Designing a minibinder for a carboxymuconolactone decarboxylase family protein

The target is a carboxymuconolactone decarboxylase family protein from Actinomycetes, and the sequence used may be a single domain of it.

Target sequence: MTDTEGRLLGPFGLMLISPAIGAAVQQLGAALRFDKILPTRTRELAILAIAAHRQSQFEWLAHENAARAAGITDLQLQALLDGEEPKGMEDAELTALRVVKQLLANGELDDEGYVRAESNLGTESVAVIVWLVGYYEMLATALATFRPPLHAKDQK

Starting minibinder, 64 residues: QYRYGTNASEEEIRKFLRDALKPEMKHYGIDDEEEFERIFKKFVKAVKSGEDFDFDEYFRRRYQ

Computed backbone of the complex, before any changes:
């Protein structure tokens, strides 16, 4: 028997719990999605790496199609799910994934990590990746805390 | 089990949506109150009934 309460898809419904703050969260998400500093492929790789680390099935499913449209292959997606560096990445893409990995593991970049990231990506790109990590970790936390249904009626 | 349910009024949802979608509507050049009302009705339906509504897909499909 499925719950007759409405199923909420993605974090929009969760943002309504605190509407003023939720609106700001959504605006941040829009800024990150419309950002032109990171190439689309690099942004999707970063988002998927975050989703894989947090085991956020919703965010993974929400971005998998965009990643495939950006040319990310099945093998590369599987590597991200396994917590490994995908093969066939551009240098900037690998650098971005390594920034994500340090931020997720340690909450910061060490001195060598920062110097390499700034050298290979530029300060603006590093900042965008920091915001992506914070944003998608926040969403994963909200989804884990409030536990909206993951297609409960699909389990029949 | 769900830990979340909404008690927001339609007026509260409308205010939330105006604030939340301001960047998307600006990005796609949408200045039409009738279009906002159409989006609002779809969002309210999705929130209350659990139907799929992906704003990013909605705007891309409709406004490129």
């Amino acid at each position: 028997m499925t719950d007759t309460e409405g199923r909420l898809l993605g974090p929009f419904g969760l943002m309504l719990i605190s509407p003023a703050i939720g609106a700001a969260v959504q605006q941040l998400g829009a800024a990150l999605r419309f950002d032109k500093i990171l190439p689309t492929r690099t942004r999707e790789l970063a988002i998927l790496a975050i989703a894989a680390h947090r085991q956020s099935q919703f965010e993974w499913l929400a971005h998998e199609n965009a990643a495939r449209a950006a040319g990310i292959t099945d093998l590369q997606l599987q590597a991200l799910l396994d917590g490994e560096e995908p093969k066939g990445m551009e240098d900037a893409e690998l650098t971005a994934l390594r920034v994500v990995k340090q931020l997720l593991a340690n909450g910061e970049l060490d001195d060598e990590g920062y110097v390499r990231a700034e050298s290979n990506l530029g300060t603006e790109s590093v900042a965008v990746i920091v915001w992506l990590v914070g944003y998608y970790e926040m969403l994963a936390t909200a989804l884990a805390t409030f536990r909206p249904p993951l297609h409960a009626k699909d389990q029949k | 089990q769900y830990r979340y349910g909404t008690n927001a009024s339609e007026e509260e949802i409308r205010k939330f949506l105006r604030d939340a979608l301001k960047p998307e509507m600006k990005h796609y050049g949408i200045d039409d109150e009738e279009e906002f009302e159409r989006i609002f009705k779809k969002f309210v339906k999705a929130v209350k009934s659990g139907e799929d509504f992906d704003f990013d897909e909605y705007f891309r499909r409709r406004y490129q």

The site is mostly helical, taking in target residues from Phe12 to Phe34 and from Ala144 to Phe146, with loops at Leu9 to Gly10 and Arg147 to Pro149. All structures and binding changes here come from a computer model's assessment of predicted interfaces, and none is measured. Each variant carries replacements in the binder and is compared with the template, the highest-scoring design up to that point. The first template is the starting design, which the model cannot place reliably on the target.

1. What does Y28V+G50W do, given that neither binder Tyr28 in helix 1 nor Gly50 in a loop can be assigned a partner? Predicted binding is reduced. The variant cannot be placed either, so contacts offer no explanation, and the template stays.

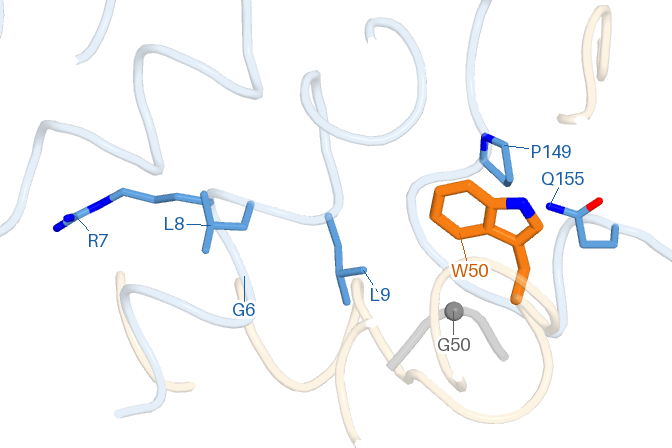
G50W with target Arg7, Leu8, Leu9 and Pro149, showing the old side chain in gray, the new one in orange and target residues in blue. Each close-up shows one of several predicted models, with close polar atoms joined by dashes; a bond that most other predictions lack is treated as absent in the text.

2. Binder Tyr4 in a loop and Asp19 in helix 1 also lack known partners. How does Y4I+D19S fare? Predicted binding is essentially unchanged. The pose remains uncertain, so this says little about either position, and neither replacement is kept.

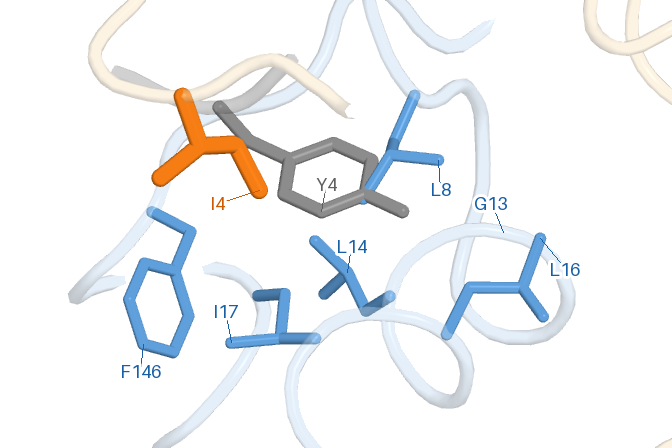
Y4I with target Leu14, Leu16, Ile17 and Phe146.

3. What follows from M25F+V47I+F53I, which exchanges hydrophobic residues in helix 1, helix 2 and a loop, all without defined contacts? The variant scores above the template and takes its place. A pose emerges in which Ile47 grazes target Leu16, while Phe25 and Ile53 have no consistent target partner. Better packing within the binder may be responsible, but no single replacement can be credited.

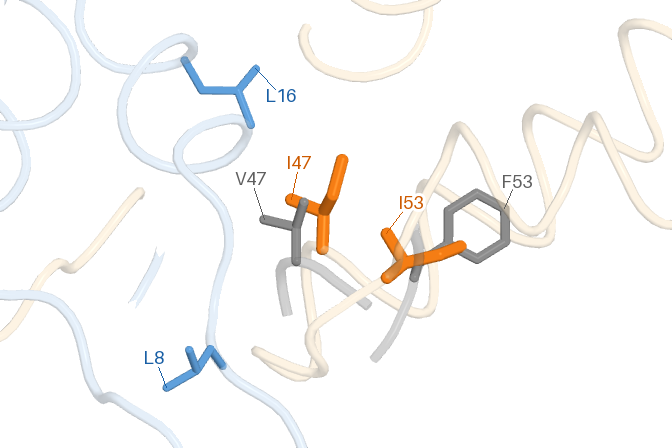
V47I and F53I with target Leu8 and Leu16.

4. Binder Phe55 in helix 3 rests against target Phe12. What is the effect of F55P? It is predicted to stabilize the complex and is carried forward. Pro55 still meets target Phe12, and in a shifted pose binder Leu17 and Phe43 join it there, while Tyr2 leaves target Arg147. The smaller ring probably lets other hydrophobic side chains gather around the target's phenylalanine, and proline is well tolerated at the start of a helix.

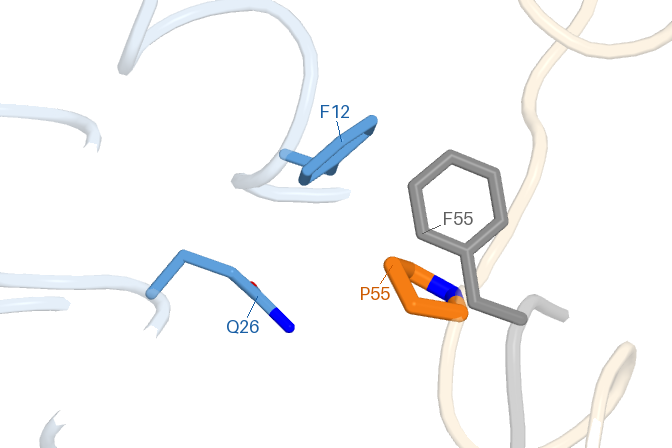
F55P with target Phe12 and Gln26.

5. Binder Phe16 in helix 1 lies among target Phe12, Met15, Leu16, Pro19, Gly22 and Ala23. How does F16V compare? Computed binding goes down sharply, and the model can no longer place the binder. Valine is presumably too short to fill this nonpolar hollow, and it also suits a helix less well. Phe16 stays.

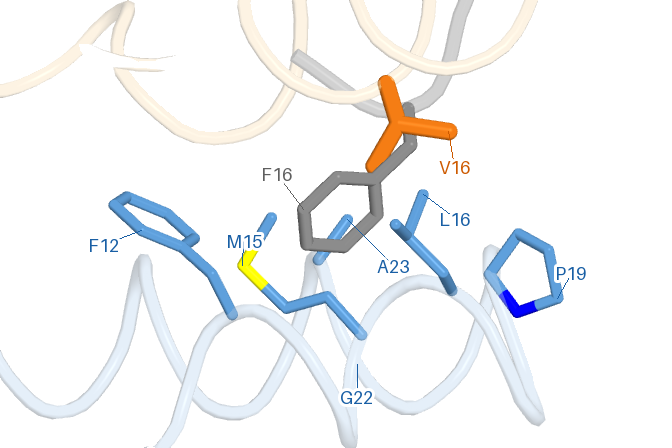
F16V with target Phe12, Met15, Leu16, Pro19, Gly22 and Ala23.

6. Binder Asp19 touches target Ala23 and hydrogen-bonds to Gln27 through both backbone and side chain; Ile47 meets target Leu16, and Pro55 target Phe12. What does D19E+I47V+P55F do? It scores far below the template. Glu19 lacks the side-chain bond, Val47 loses target Leu16, and Phe55 still touches target Phe12. The pose shifts, breaking binder Asp52's hydrogen bond to the backbone of target Gly10. Reversing earlier hydrophobic changes may account for the drop, though the effects are mixed together.

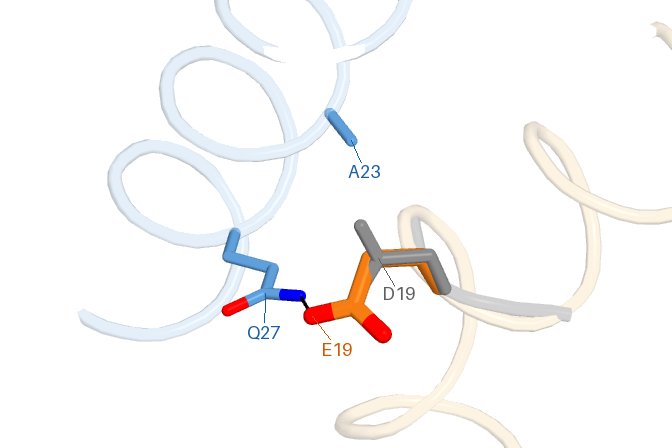
D19E with target Ala23 and Gln27.

7. In helix 1, binder Glu24 hydrogen-bonds to target Gln26, forms a salt bridge with Arg33 and touches Phe34, as does binder Tyr28. What comes of E24K+Y28F? Predicted binding is greatly reduced. Lys24 retains only target Phe34, which Phe28 merely brushes. Binder Ile13 also loses target Leu16, and Asp19 loses its Ala23 contact and side-chain bond to target Gln27. A positive charge near the target's arginine is a plausible liability, but the missing tyrosine hydroxyl may contribute.

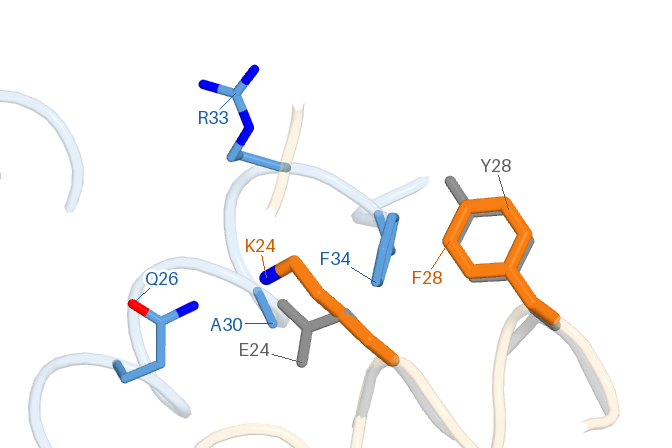
E24K and Y28F with target Gln26, Ala30, Arg33 and Phe34.

8. Binder loop residue Tyr2 has no regular partner, Asp19 holds target Ala23 and Gln27, and loop residue Glu51 grazes target Arg7. How does Y2I+D19G+E51D score? It falls below the template. Ile2 reaches target Pro149 and Asp51 forms a salt bridge with target Arg7, but Gly19 keeps only the backbone bond to target Gln27. Glycine's flexibility may weaken helix 1 enough to outweigh the new contacts.

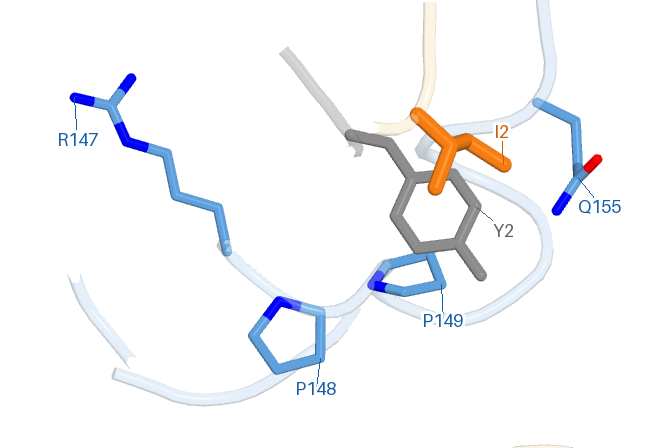
Y2I with target Arg147, Pro148, Pro149 and Gln155.

9. What does D19E do alone, lengthening the binder side chain that touches target Ala23 and bonds to Gln27? Predicted binding is about the same, and Asp19 is retained. Glu19 preserves the Ala23 contact and the backbone bond but not the side-chain bond, which therefore seems dispensable. This points to I47V, P55F or both as the likely trouble in variant 6.

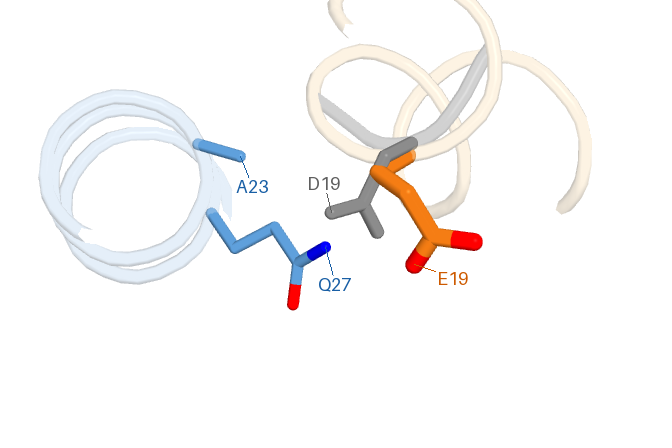
D19E with target Ala23 and Gln27.

10. Binder Thr6 and Ala8, in the opening loop, make no lasting contact with the target. What happens with T6I+A8L? Computed binding goes up, and this becomes the template. Ile6 lies against target Leu16 and Ile17, and Leu8 against target Leu16 and Pro19. The pose shifts, costing binder Ile13 its contact with target Leu16, and Asp19 its Ala23 contact and side-chain bond to target Gln27. Covering the nonpolar patch apparently more than repays those losses, though the credit belongs to the pair.

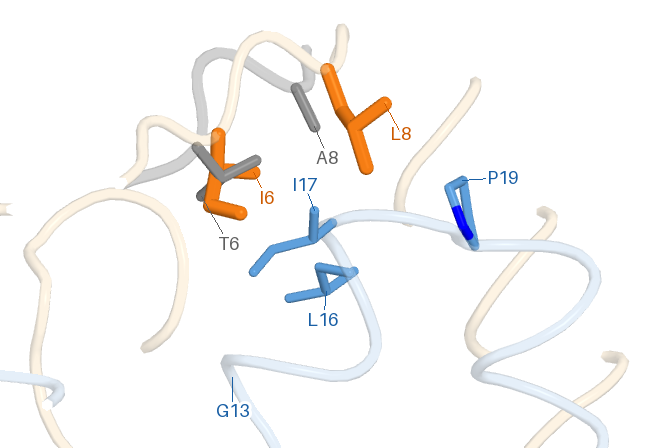
T6I and A8L with target Gly13, Leu16, Ile17 and Pro19.

11. Binder Glu24 still engages target Gln26, Arg33 and Phe34. What is the result of E24N? It is predicted to destabilize the complex severely. Asn24 touches only target Ala30. As the pose moves, binder Asp52 finds target His151, but Pro23, Phe43 and Ile47 lose target Ala30, Phe12 and Leu16, respectively. The shorter, neutral side chain seems unable to secure this end of helix 1 in this template.

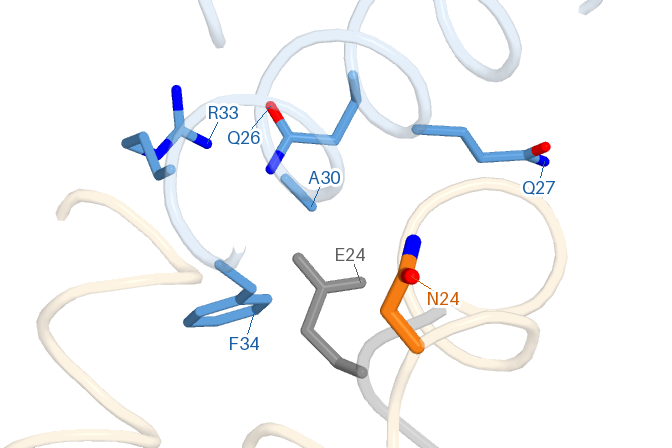
E24N with target Gln26, Gln27, Ala30, Arg33 and Phe34.

12. Binder Pro23 sits against target Gln27 and Ala30, next to Glu24 with its partners Gln26, Arg33 and Phe34. How does P23V+E24N compare with the template? Predicted binding is roughly unchanged, and the pair is not adopted. Val23 keeps proline's partners and adds target Phe34, while Asn24 only skims target Gln26, Ala30 and Phe34. The pose shifts, and binder Phe16 loses target Gly22. Set beside variant 11, valine offsets the cost of asparagine, probably by supplying another hold on target Phe34.

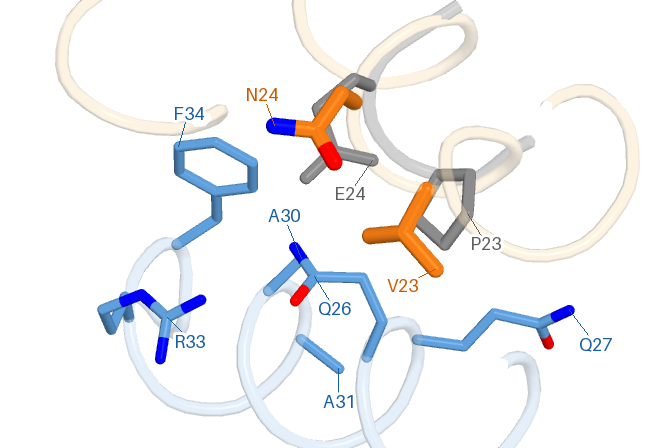
P23V and E24N with target Gln26, Gln27, Ala30, Arg33 and Phe34.

13. What about P23V+S49A, with binder Pro23 on target Gln27 and Ala30, and Ser49 in helix 2 lightly touching target Ala152 and Lys153? Predicted binding is improved, and both replacements enter the template. Val23 again adds target Phe34, whereas Ala49 has no persistent partner. In the adjusted pose, binder Pro55 gains target Gln26 and Glu24 gives up its salt bridge with target Arg33. Valine is the likelier contributor in view of variant 12, although alanine may help by favoring the helix.

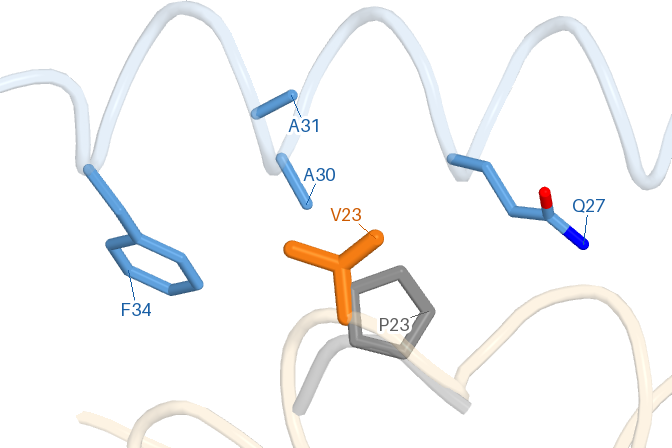
P23V with target Gln27, Ala30, Ala31 and Phe34.

14. Binder Ile6 covers target Leu16 and Ile17, Leu21 in helix 1 grazes target Gln26, and Glu57 in helix 3 has no regular partner. What does I6S+L21M+E57S do? The variant scores far below the template and has no dependable pose. Putting a small polar serine on a hydrophobic patch is a likely cause, but it is not tested alone.

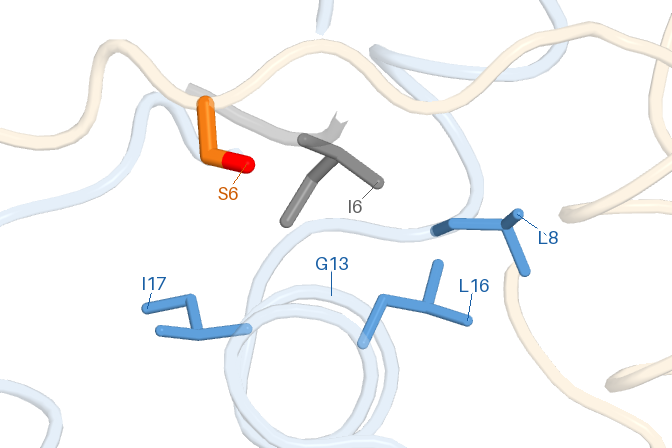
I6S with target Leu8, Gly13, Leu16 and Ile17.

15. Binder His27 in helix 1 leans on target Phe34, while Glu51 now makes no consistent contact. How does H27I+E51L fare? Computed binding goes down steeply, and the binder's position becomes uncertain. Histidine's flat ring may suit the target's phenylalanine better than a branched chain does, or leucine may disturb the binder's loop.

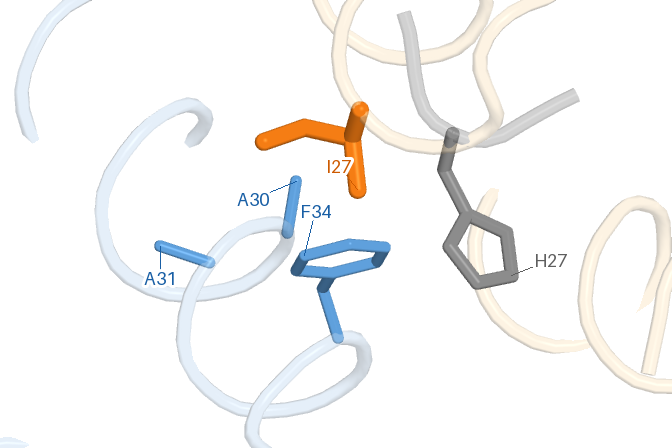
H27I with target Ala30, Ala31 and Phe34.

16. Binder Ile6 touches target Leu16 and Ile17, Ile47 also meets Leu16, and Glu24 bonds to target Gln26 while lying against Ala30 and Phe34. What follows from I6T+E24Y+I47V? Predicted binding is much reduced, with no reliable placement. Shrinking both isoleucines probably uncovers target Leu16, and the bulky tyrosine may fit poorly where glutamate sat.

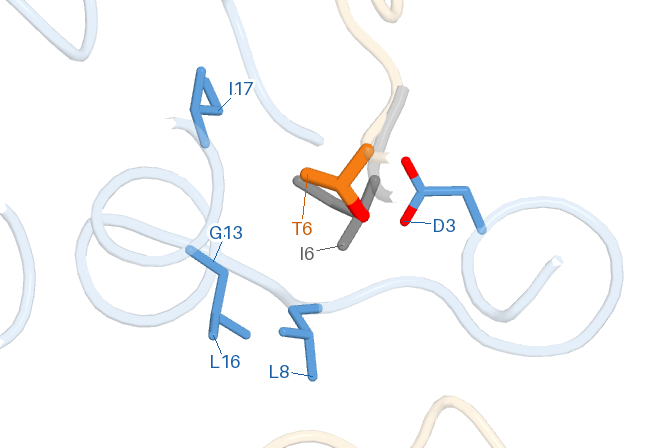
I6T with target Leu8, Gly13, Leu16 and Ile17.

17. With binder Glu24 at target Gln26, Ala30 and Phe34, and Pro55 at target Phe12 and Gln26, what is the effect of E24D+P55Y? The pair is predicted to destabilize the complex greatly, and the pose is no longer defined. Aspartate keeps the charge but shortens the reach, while tyrosine restores the aromatic bulk disfavored in variant 4. Either could be responsible.

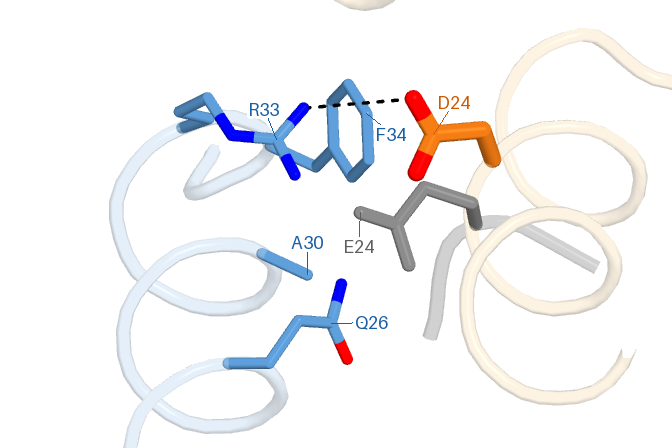
E24D with target Gln26, Ala30, Arg33 and Phe34.

18. In the binder's loops, Leu8 contacts target Leu16 and Pro19, and Asp52 contacts target Leu9. How does L8H+D52T score? It lands far below the template, and the model cannot settle on a pose. The more polar histidine may be a poor match for leucine's nonpolar partners, though threonine could also alter its own loop.

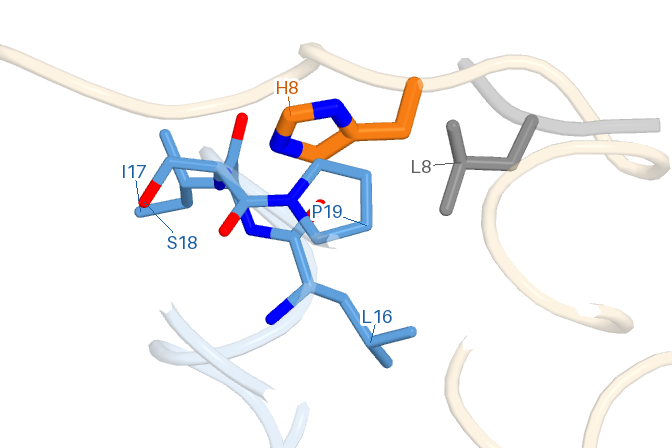
L8H with target Leu16, Ile17, Ser18 and Pro19, with the variant laid onto the earlier design's pose.

19. Binder Ala20 in helix 1 sits against target Ala23 and Gln26, and Leu21 just reaches Gln26. What does A20Q+L21M do? Computed binding goes down a long way, so the template stays. Gln20 adds target Phe12, and Met21 loses steady contact. The pose shifts: binder Leu17 gains target Leu8 and Glu24 regains its salt bridge, but Glu10 approaches the like-charged target Glu5. Binder Asp19 loses its backbone bond to target Gln27, and Val23 loses target Gln27 and Ala30. Glutamine may wedge the helices apart, although methionine's share is unknown.

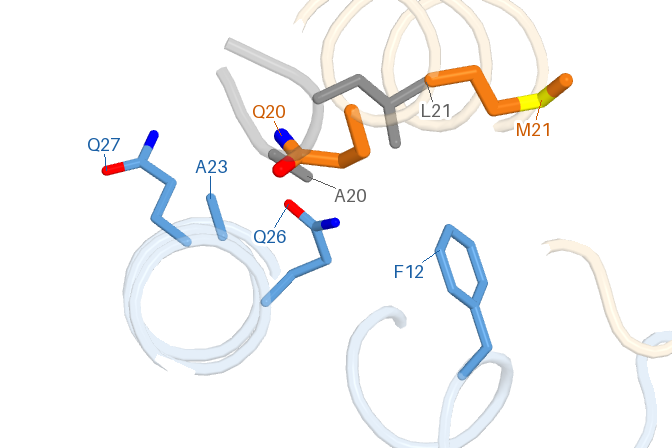
A20Q and L21M with target Phe12, Ala23, Gln26 and Gln27.

The best design overall is variant 13, which differs from the start by T6I+A8L+P23V+M25F+V47I+S49A+F53I+F55P. It scores far above the starting design, and its interface is predicted with confidence.

Final sequence: QYRYGINLSEEEIRKFLRDALKVEFKHYGIDDEEEFERIFKKFVKAIKAGEDIDPDEYFRRRYQ

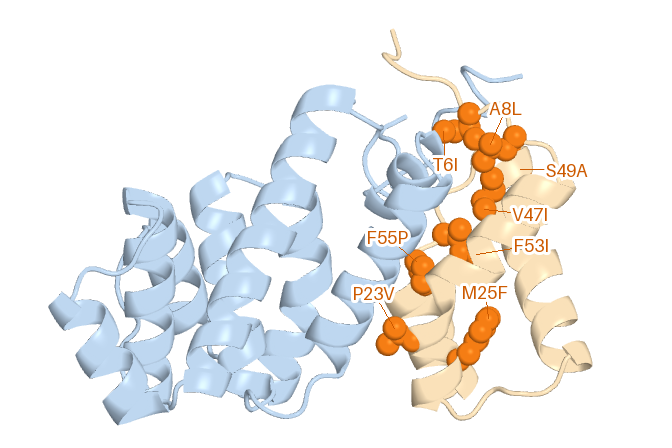
The whole final complex, with the target in pale blue, the binder in pale orange and side chains that differ from the start as orange spheres.

The predictions favor broad hydrophobic coverage of the target from Phe12 to Ala23. A large aromatic residue at binder position 16 is the most clearly supported anchor. Binder Leu17, Phe43, Ile53 and a compact Pro55 surround target Phe12, while Ile6, Leu8 and Ile47 cover target Leu16, with Ile6 and Leu8 extending to target Ile17 and Pro19.

Farther along helix 1, they favor a small residue at binder position 20, valine at 23 and glutamate at 24, with His27 and Tyr28 completing the cover of target Phe34. Glutamate's value seems to lie partly in its reach, since the final design does without its salt bridge; binder Asp56 pairs with target Arg33 instead. Binder Tyr2, Arg3 and Tyr4 meet the target between Thr145 and Pro149, though their importance is not established.

The predictions argue against shrinking binder Phe16, restoring an aromatic ring at 55, or shortening Glu24 without compensation. On weaker evidence from combined replacements, they also disfavor polar residues at 6 and 8, valine at 47, glycine at 19, bulk at 20, lysine or tyrosine at 24, and isoleucine at 27.